Side-chain changes in a minibinder against 2-hydroxymuconate tautomerase

The target was 2-hydroxymuconate tautomerase from Pseudomonadota.

Target sequence: MPVIRVSWFNDKTDAIKAEVAAELTNVLVQKTGVDKKWVYVIFEDVKPTDWAVAGEIFSPPASSD

Starting binder sequence: SPLMRFIESIIKKTIKVALDIIRRMNGEKEPLPEEEVNRRYRIIVVVKIEPAKDGGLIITIRFKIIRRKTNRKLINIEINIQ

Predicted structure:
Amino acid sequence: MPVIRVSWFNDKTDAIKAEVAAELTNVLVQKTGVDKKWVYVIFEDVKPTDWAVAGEIFSPPASSD
Amino acid sequence: SPLMRFIESIIKKTIKVALDIIRRMNGEKEPLPEEEVNRRYRIIVVVKIEPAKDGGLIITIRFKIIRRKTNRKLINIEINIQ
């Protein structure tokens, strides 16, 4: 039973999540032959201030990503 | 080996999906040339293969896509197959 976990910042819409879930599920179905009902996708939305790199809490930069 | 080709295929398609996600979030209409992708992003892929209790395999593939300019993790994907 494949499980896909996606961690990213919490600025994603539900529409984007639905698209990502469908696209990643299709990758697994095409390559494993597993029925898509057995492919789980779990999103972990992370506030920038709940994310630390090198011991520093991350703040979003002013520049676009 | 057939296992490694299988894993490489998943990696290639997953990276393509992840980059397409980032492109759409940036409002870009066209895929970037590979040279530009490599300049903007650092892509780290780690594969772990371990025995399962039932005699099969557990395959874990972790993806990190990082914007080089900011060293910011844009997306983290973990695929676990048993």

Every structure and every shift in binding described here was a computed prediction, not a measurement.

1. The change N80V, in the binder's third strand, made no real difference to predicted complex formation. Binder Asn80 had formed a backbone-to-backbone hydrogen bond with target Val3, and valine kept it. Strands pair through their main chains, which probably explained the indifference to this side chain. The starting design remained the reference, the best design so far and the basis for the next candidate.

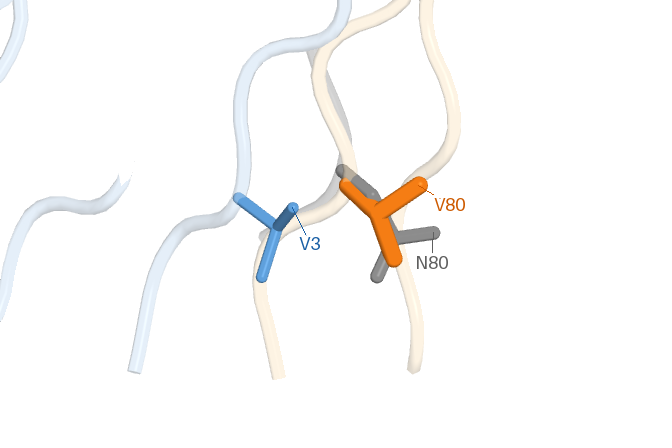
N80V beside target Val3, with the old side chain in gray, the new one in orange and the target in blue. Throughout, dashed lines are the polar contacts of just the one model drawn; the description keeps to bonds found in a majority of the models.

2. The modelled interaction between the target and the D20K candidate was essentially unaffected. In the binder's first helix, Asp20 had sat near the similarly negative target Glu23, whereas lysine formed salt bridges with target Glu19 and Glu23. However, binder Arg24 lost its own bridge to Glu23, and binder Gln82 lost its backbone bond to target Met1. Gains and losses may have cancelled, and the change was not kept.

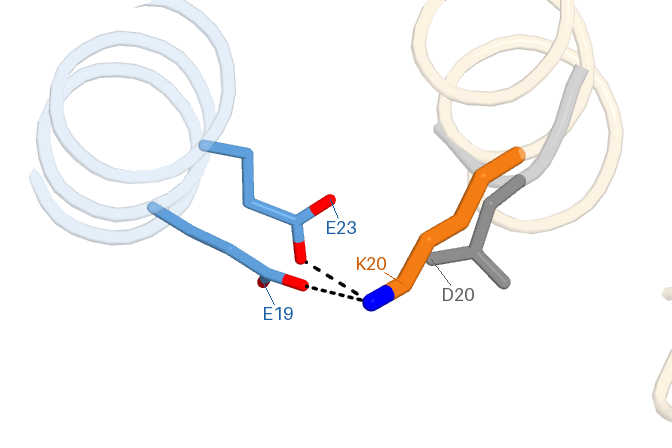
D20K with target Glu19 and Glu23.

3. With N76L, the binder was predicted to hold the target about as firmly as before. This third-strand position kept its backbone hydrogen bond to target Ser7, and leucine added packing against Ser7 and target Trp51, while binder Arg72 lost touch with target Pro61. The added nonpolar contact brought no clear advantage, so Asn76 stayed.

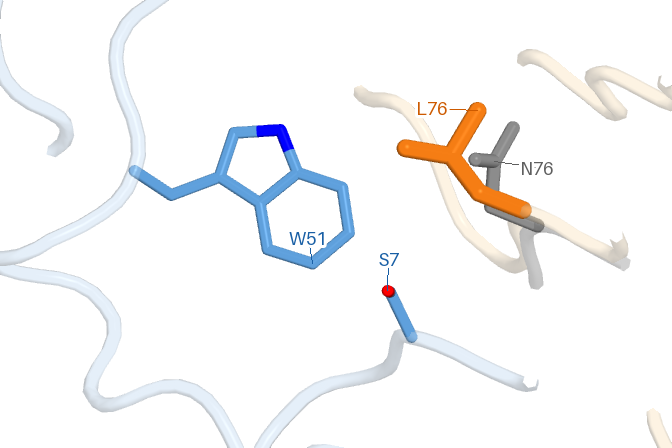
N76L with target Ser7 and Trp51.

4. Carrying F6M, the binder was expected to bind the target far more readily. Phe6, in the first helix, had rested against Lys31 and Thr32 of the target's helix, and methionine met the same residues. An unfavorable approach between binder Lys13 and target Lys31 also disappeared. A slim, flexible side chain may have fitted this spot better than a rigid ring. This candidate became the reference.

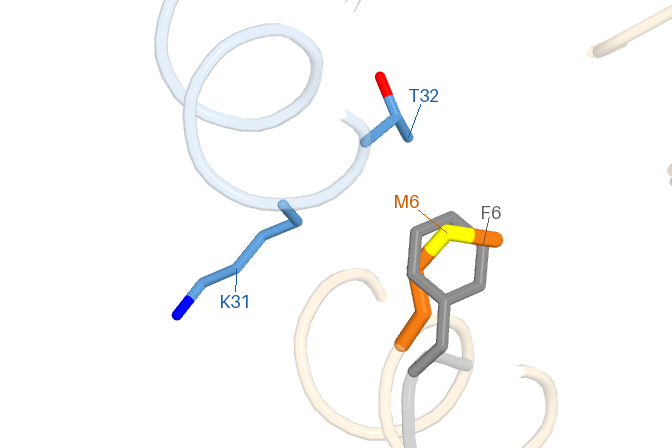
F6M with target Lys31 and Thr32.

5. The binder bearing R24N engaged the target far less tightly than the reference in the prediction. Arg24 had reached from the first helix to form salt bridges with target Glu19 and Glu23, while the shorter, neutral asparagine found no lasting contact. A long, positive side chain facing this acidic patch therefore appeared important, and Arg24 was retained.

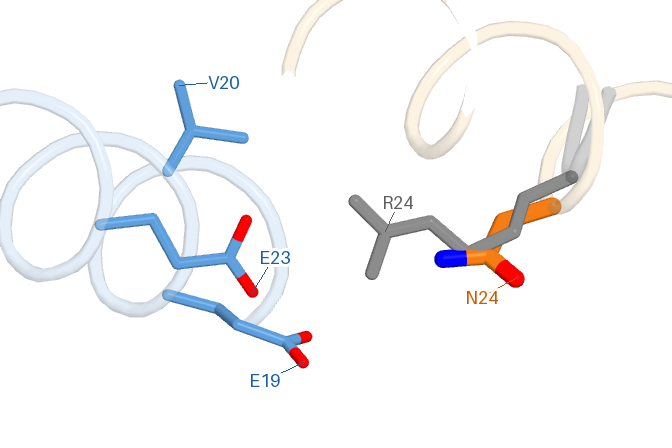
R24N with target Glu19, Val20 and Glu23.

6. The paired changes E78W and N80F brought a loss in predicted complex formation. Both third-strand positions kept their backbone bonds, to target Arg5 and Val3 respectively. The tryptophan also lay against Arg5, but binder Ile75 lost its packing with target Val6. Bulky rings may have disturbed the strand, or removing a negative charge near Arg5 may have hurt. Neither change was tested alone, and both were dropped.

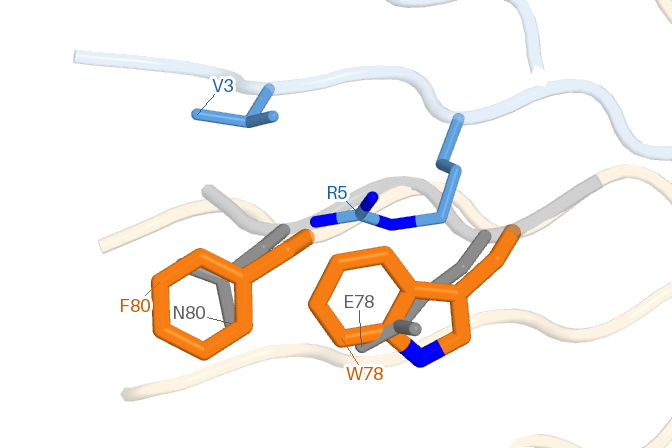
E78W and N80F with target Val3 and Arg5.

7. The computed interaction between the target and the I81A candidate suffered greatly. Ile81, at the end of the binder's third strand, had packed against Leu28 in the target's helix. Alanine touched target Pro2 instead, and although binder Ile10 now reached Leu28, this evidently did not compensate. A lone methyl group probably left a hydrophobic space underfilled. The reference kept Ile81.

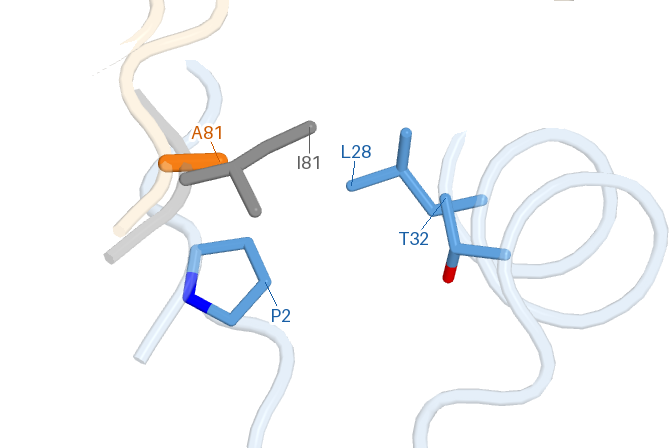
I81A with target Pro2, Leu28 and Thr32.

8. With N71G, the modelled binder held the target about as firmly as the reference did. Asn71, in the third strand, had only grazed target Val53 and Phe58, and glycine remained in faint contact with Phe58. So marginal a side chain apparently contributed little, and its removal was not carried forward.

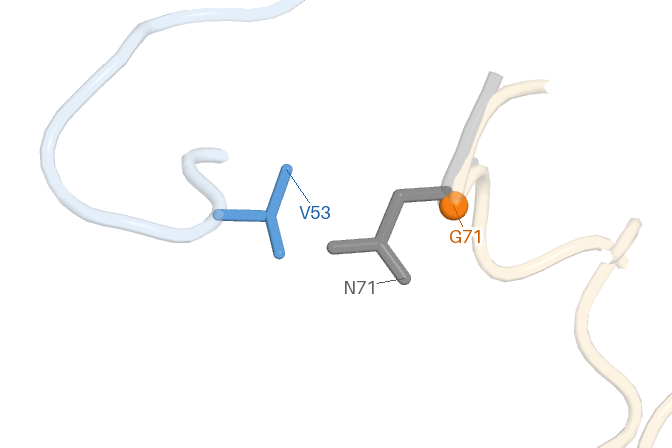
N71G with target Val53.

9. Given N80V again, this time alongside Met6, the binder was predicted to bind much as the reference did. The backbone hydrogen bond to target Val3 once more survived the replacement. Agreement in both backgrounds strengthened the inference that this position worked mainly through its main chain. Asn80 stayed.

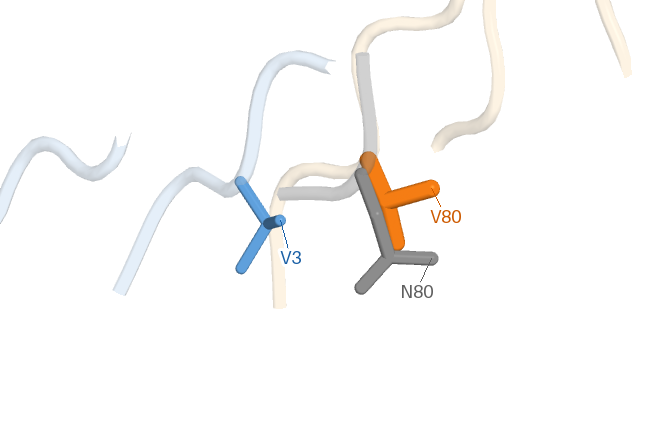
N80V with target Val3.

10. The binder bearing M6N was computed to engage the target less tightly than the reference. Where methionine had packed against target Lys31 and Thr32, asparagine scarcely reached Lys31, and binder Ile75 also lost contact with target Val6. A short, polar group seemed poorly suited to covering the carbon-rich parts of lysine and threonine. Met6 was retained.

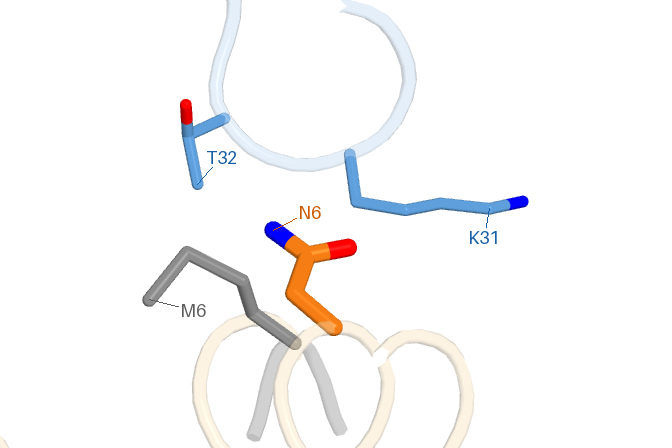
M6N with target Lys31 and Thr32.

11. The change R72L had little consequence for predicted complex formation. Leucine lay against target Phe9 and Phe58 as arginine had, suggesting that this third-strand position supplied packing surface more than charge. Elsewhere, binder Arg40 and Arg67 gained salt bridges to target Asp65, while binder Ile75 came away from target Val6. With no net benefit, the reference stood.

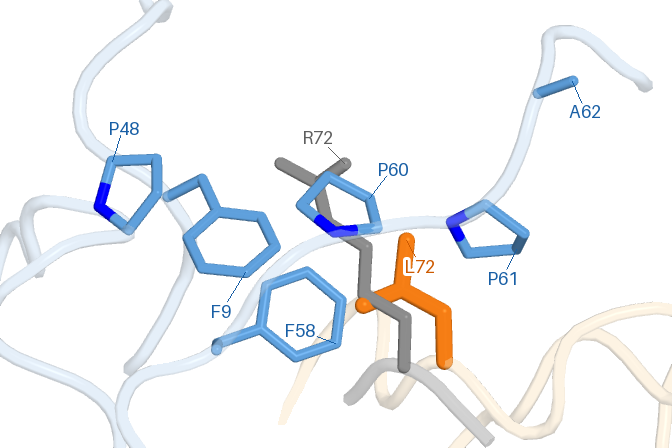
R72L with target Phe9, Phe58 and nearby residues, including Pro60 and Pro61.

12. The predicted interaction between the target and the candidate combining V17M and K69N suffered. Val17, in the binder's first helix, had packed against target Glu23 and Leu24, and methionine did likewise. Binder position 69, in a loop, made no stable contact with the target before or after. Crowding by the longer methionine was plausible, but the contacts did not explain the loss and the changes were not separated. Neither was kept.

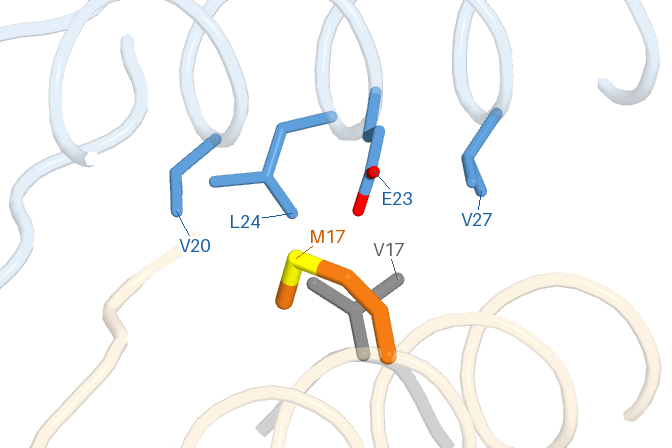
V17M with target Val20, Glu23, Leu24 and Val27.

13. Carrying V17N, the binder was expected to bind far less readily. The complex could not be modelled reliably, so there were no new contacts to compare with valine's packing against target Glu23 and Leu24. Asparagine is close to valine in size but polar, and the likely cost was placing an amide against a largely hydrophobic stretch of the target's helix. Val17 remained.

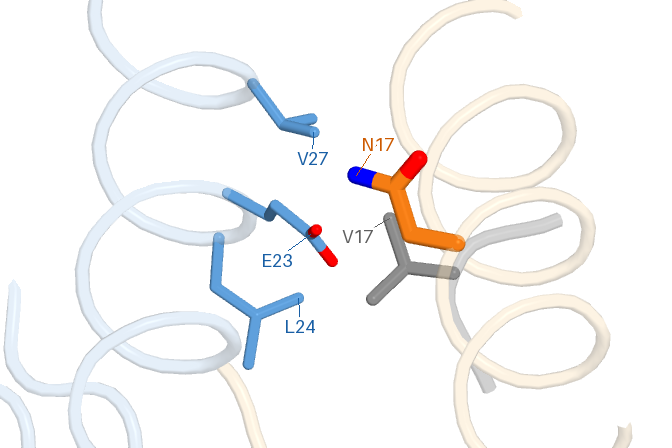
V17N with target Glu23, Leu24 and Val27.

14. The binder bearing I21V was predicted to engage the target more tightly than the reference. Ile21, in the first helix, had touched target Trp8 and Val20, and the smaller valine kept only Trp8. Binder Met25 gained contact with target Asp11, while binder Arg24 lost its bridge to target Glu23 and binder Ile75 its packing with target Val6. These contacts did not readily explain the gain, though a smaller side chain may have let the helix settle more comfortably. This candidate became the reference, carrying F6M and I21V.

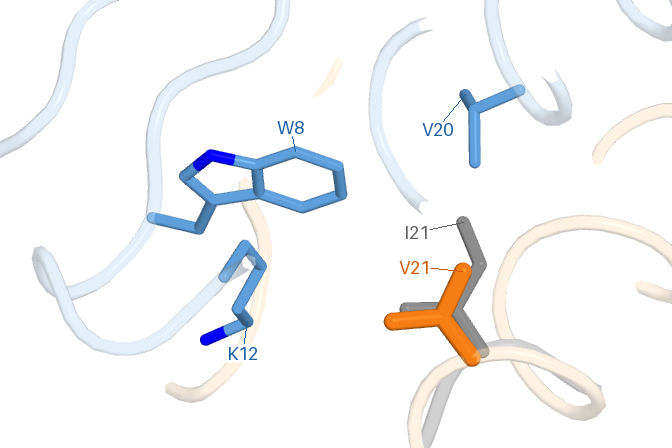
I21V with target Trp8, Lys12 and Val20.

15. The change L74F left computed complex formation about the same. Leu74, in the binder's third strand, had only brushed target Ser7, Trp8 and Phe9, and phenylalanine made similarly slight contact with Trp8 and Phe9. The larger side chain presumably offered little because it hardly met the target, and it was not adopted.

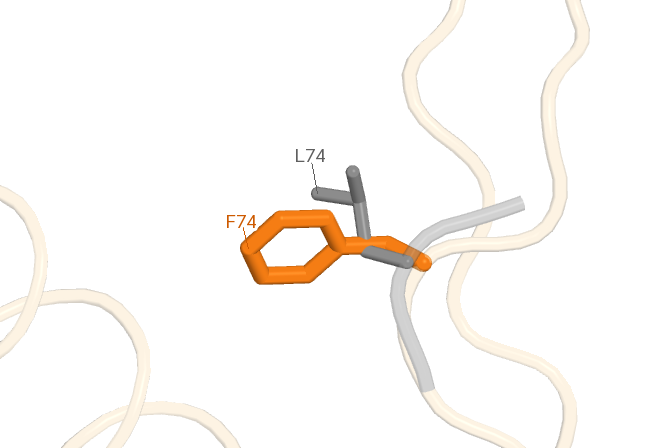
L74F, with no target residue near enough to be drawn.

16. The modelled interaction between the target and the V17H candidate suffered severely. Histidine touched target Glu23 and formed a hydrogen bond to it, but gave up valine's contact with target Leu24. Binder Ile81 also lost target Leu28, although binder Ile10 and Asn76 gained packing with target Leu28 and Ser7, respectively. The hydrogen bond apparently could not replace a compact hydrophobic fit, and Val17 was kept.

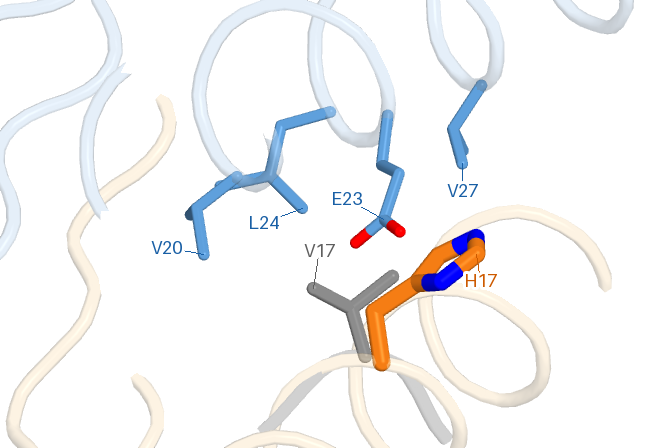
V17H with target Val20, Glu23, Leu24 and Val27.

17. With M6W, the binder was predicted to hold the target less firmly. Tryptophan preserved the packing against target Lys31 and Thr32 and added a hydrogen bond to the backbone of Lys31, so the contacts alone did not account for the loss. Methionine had now outperformed phenylalanine, asparagine and tryptophan, suggesting a preference for a flexible, nonpolar chain. The reference was unchanged.

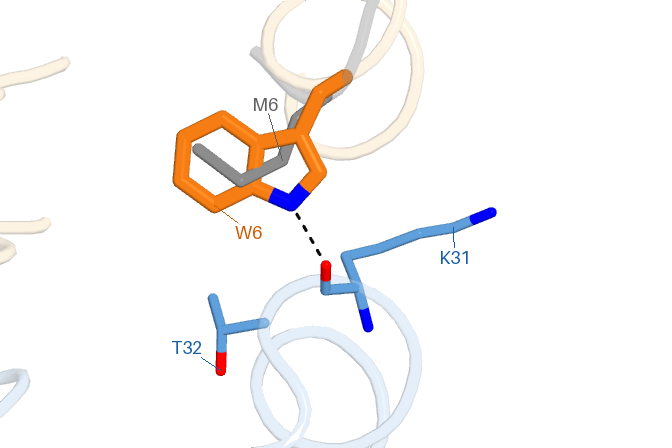
M6W with target Lys31 and Thr32.

18. Carrying both I79R and I81Q, the binder was expected to bind far less readily. In the reference, these third-strand isoleucines both lay against target Leu28, and Ile79 also met target Ile4. The candidate gave no trustworthy bound arrangement. Charged and polar groups probably suited this hydrophobic surface poorly, though their separate effects were unknown. Both changes were discarded.

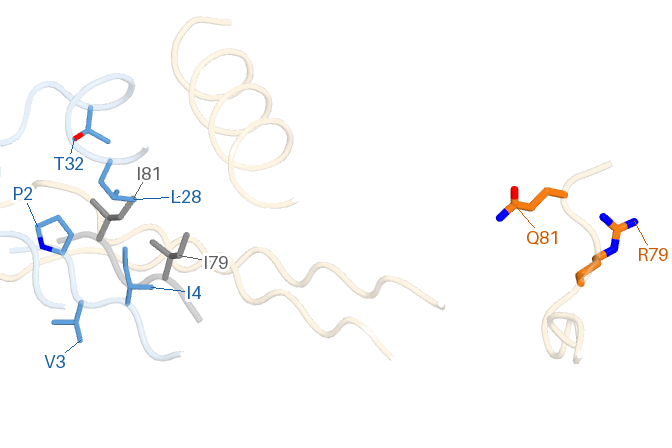
I79R and I81Q, overlaid on the reference's pose, with target Pro2, Val3, Ile4, Leu28 and Thr32.

19. The binder bearing K13D and K73P was computed to engage the target far more tightly than the reference. In the first helix, Asp13 kept lysine's packing against target Val27 and Lys31 and added a salt bridge to Lys31. In the third strand, Pro73 kept the contact with target Trp51 and also met target Phe9 and Phe58. Binder Arg24 regained its bridge to target Glu23, and binder Ile75 its packing with target Val6. Complementary charge and the fit of proline's ring against aromatic residues could each have helped, but neither was isolated. Both changes were carried forward.

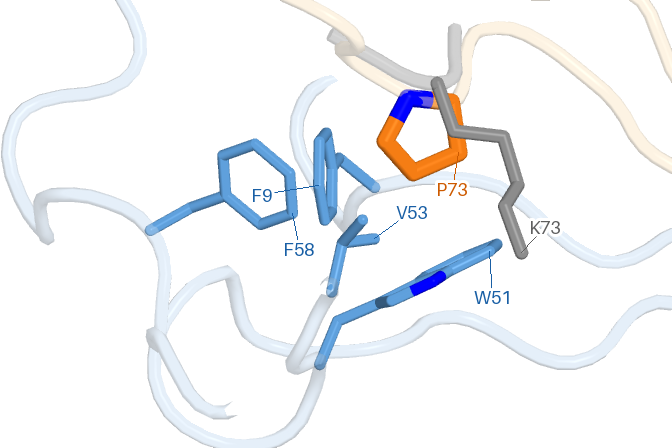
K73P with target Phe9, Trp51, Val53 and Phe58.

The best design overall was this last candidate, which combined F6M, K13D, I21V and K73P. Its interface was modelled with confidence, and its predicted binding was far better than that of the starting design.

Final binder sequence: SPLMRMIESIIKDTIKVALDVIRRMNGEKEPLPEEEVNRRYRIIVVVKIEPAKDGGLIITIRFKIIRRKTNRPLINIEINIQ

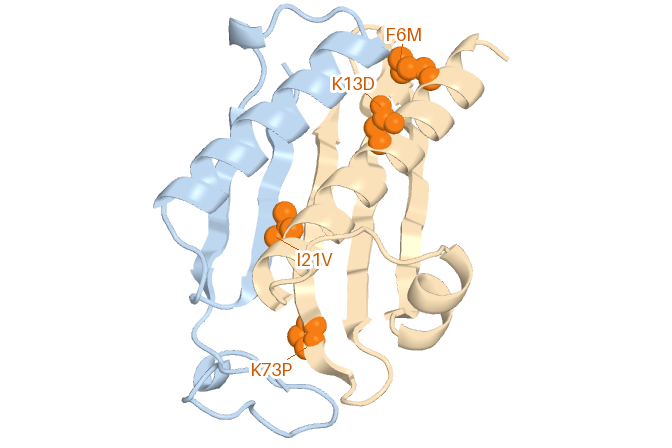
The whole final complex, with the target in pale blue, the binder in pale orange and the side chains that differ from the start as orange spheres.

Against this target, the predictions favored a binder that paired one strand with the target's strand and laid a helix along the target's helix. Binder positions 76, 78, 80 and 82 supplied backbone hydrogen bonds to target Ser7, Arg5, Val3 and Met1. Alternating with them, binder Ile75, Ile77, Ile79 and Ile81 covered the hydrophobic surface formed by target Ile4, Val6, Trp8 and Leu28. Nearby, binder positions 72 and 73 met target Phe9, Trp51 and Phe58, with arginine or leucine serving about equally at 72.

Along the binder's helix, the predictions favored flexible, nonpolar methionine at 6, compact valines at 17 and 21, and arginine at 24 facing target Glu19 and Glu23. Aspartate at 13, opposite target Lys31, was favored in combination with proline at 73.

They disfavored aromatic or short polar side chains at binder position 6, polar ones at 17, loss of the arginine at 24, a small residue at 81, and the paired introduction of polar groups at 79 and 81 or large rings at 78 and 80. Changes at the marginal positions 71 and 74 mattered little. An added hydrogen bond or salt bridge did not by itself ensure better predicted binding, particularly when existing contacts were given up for it.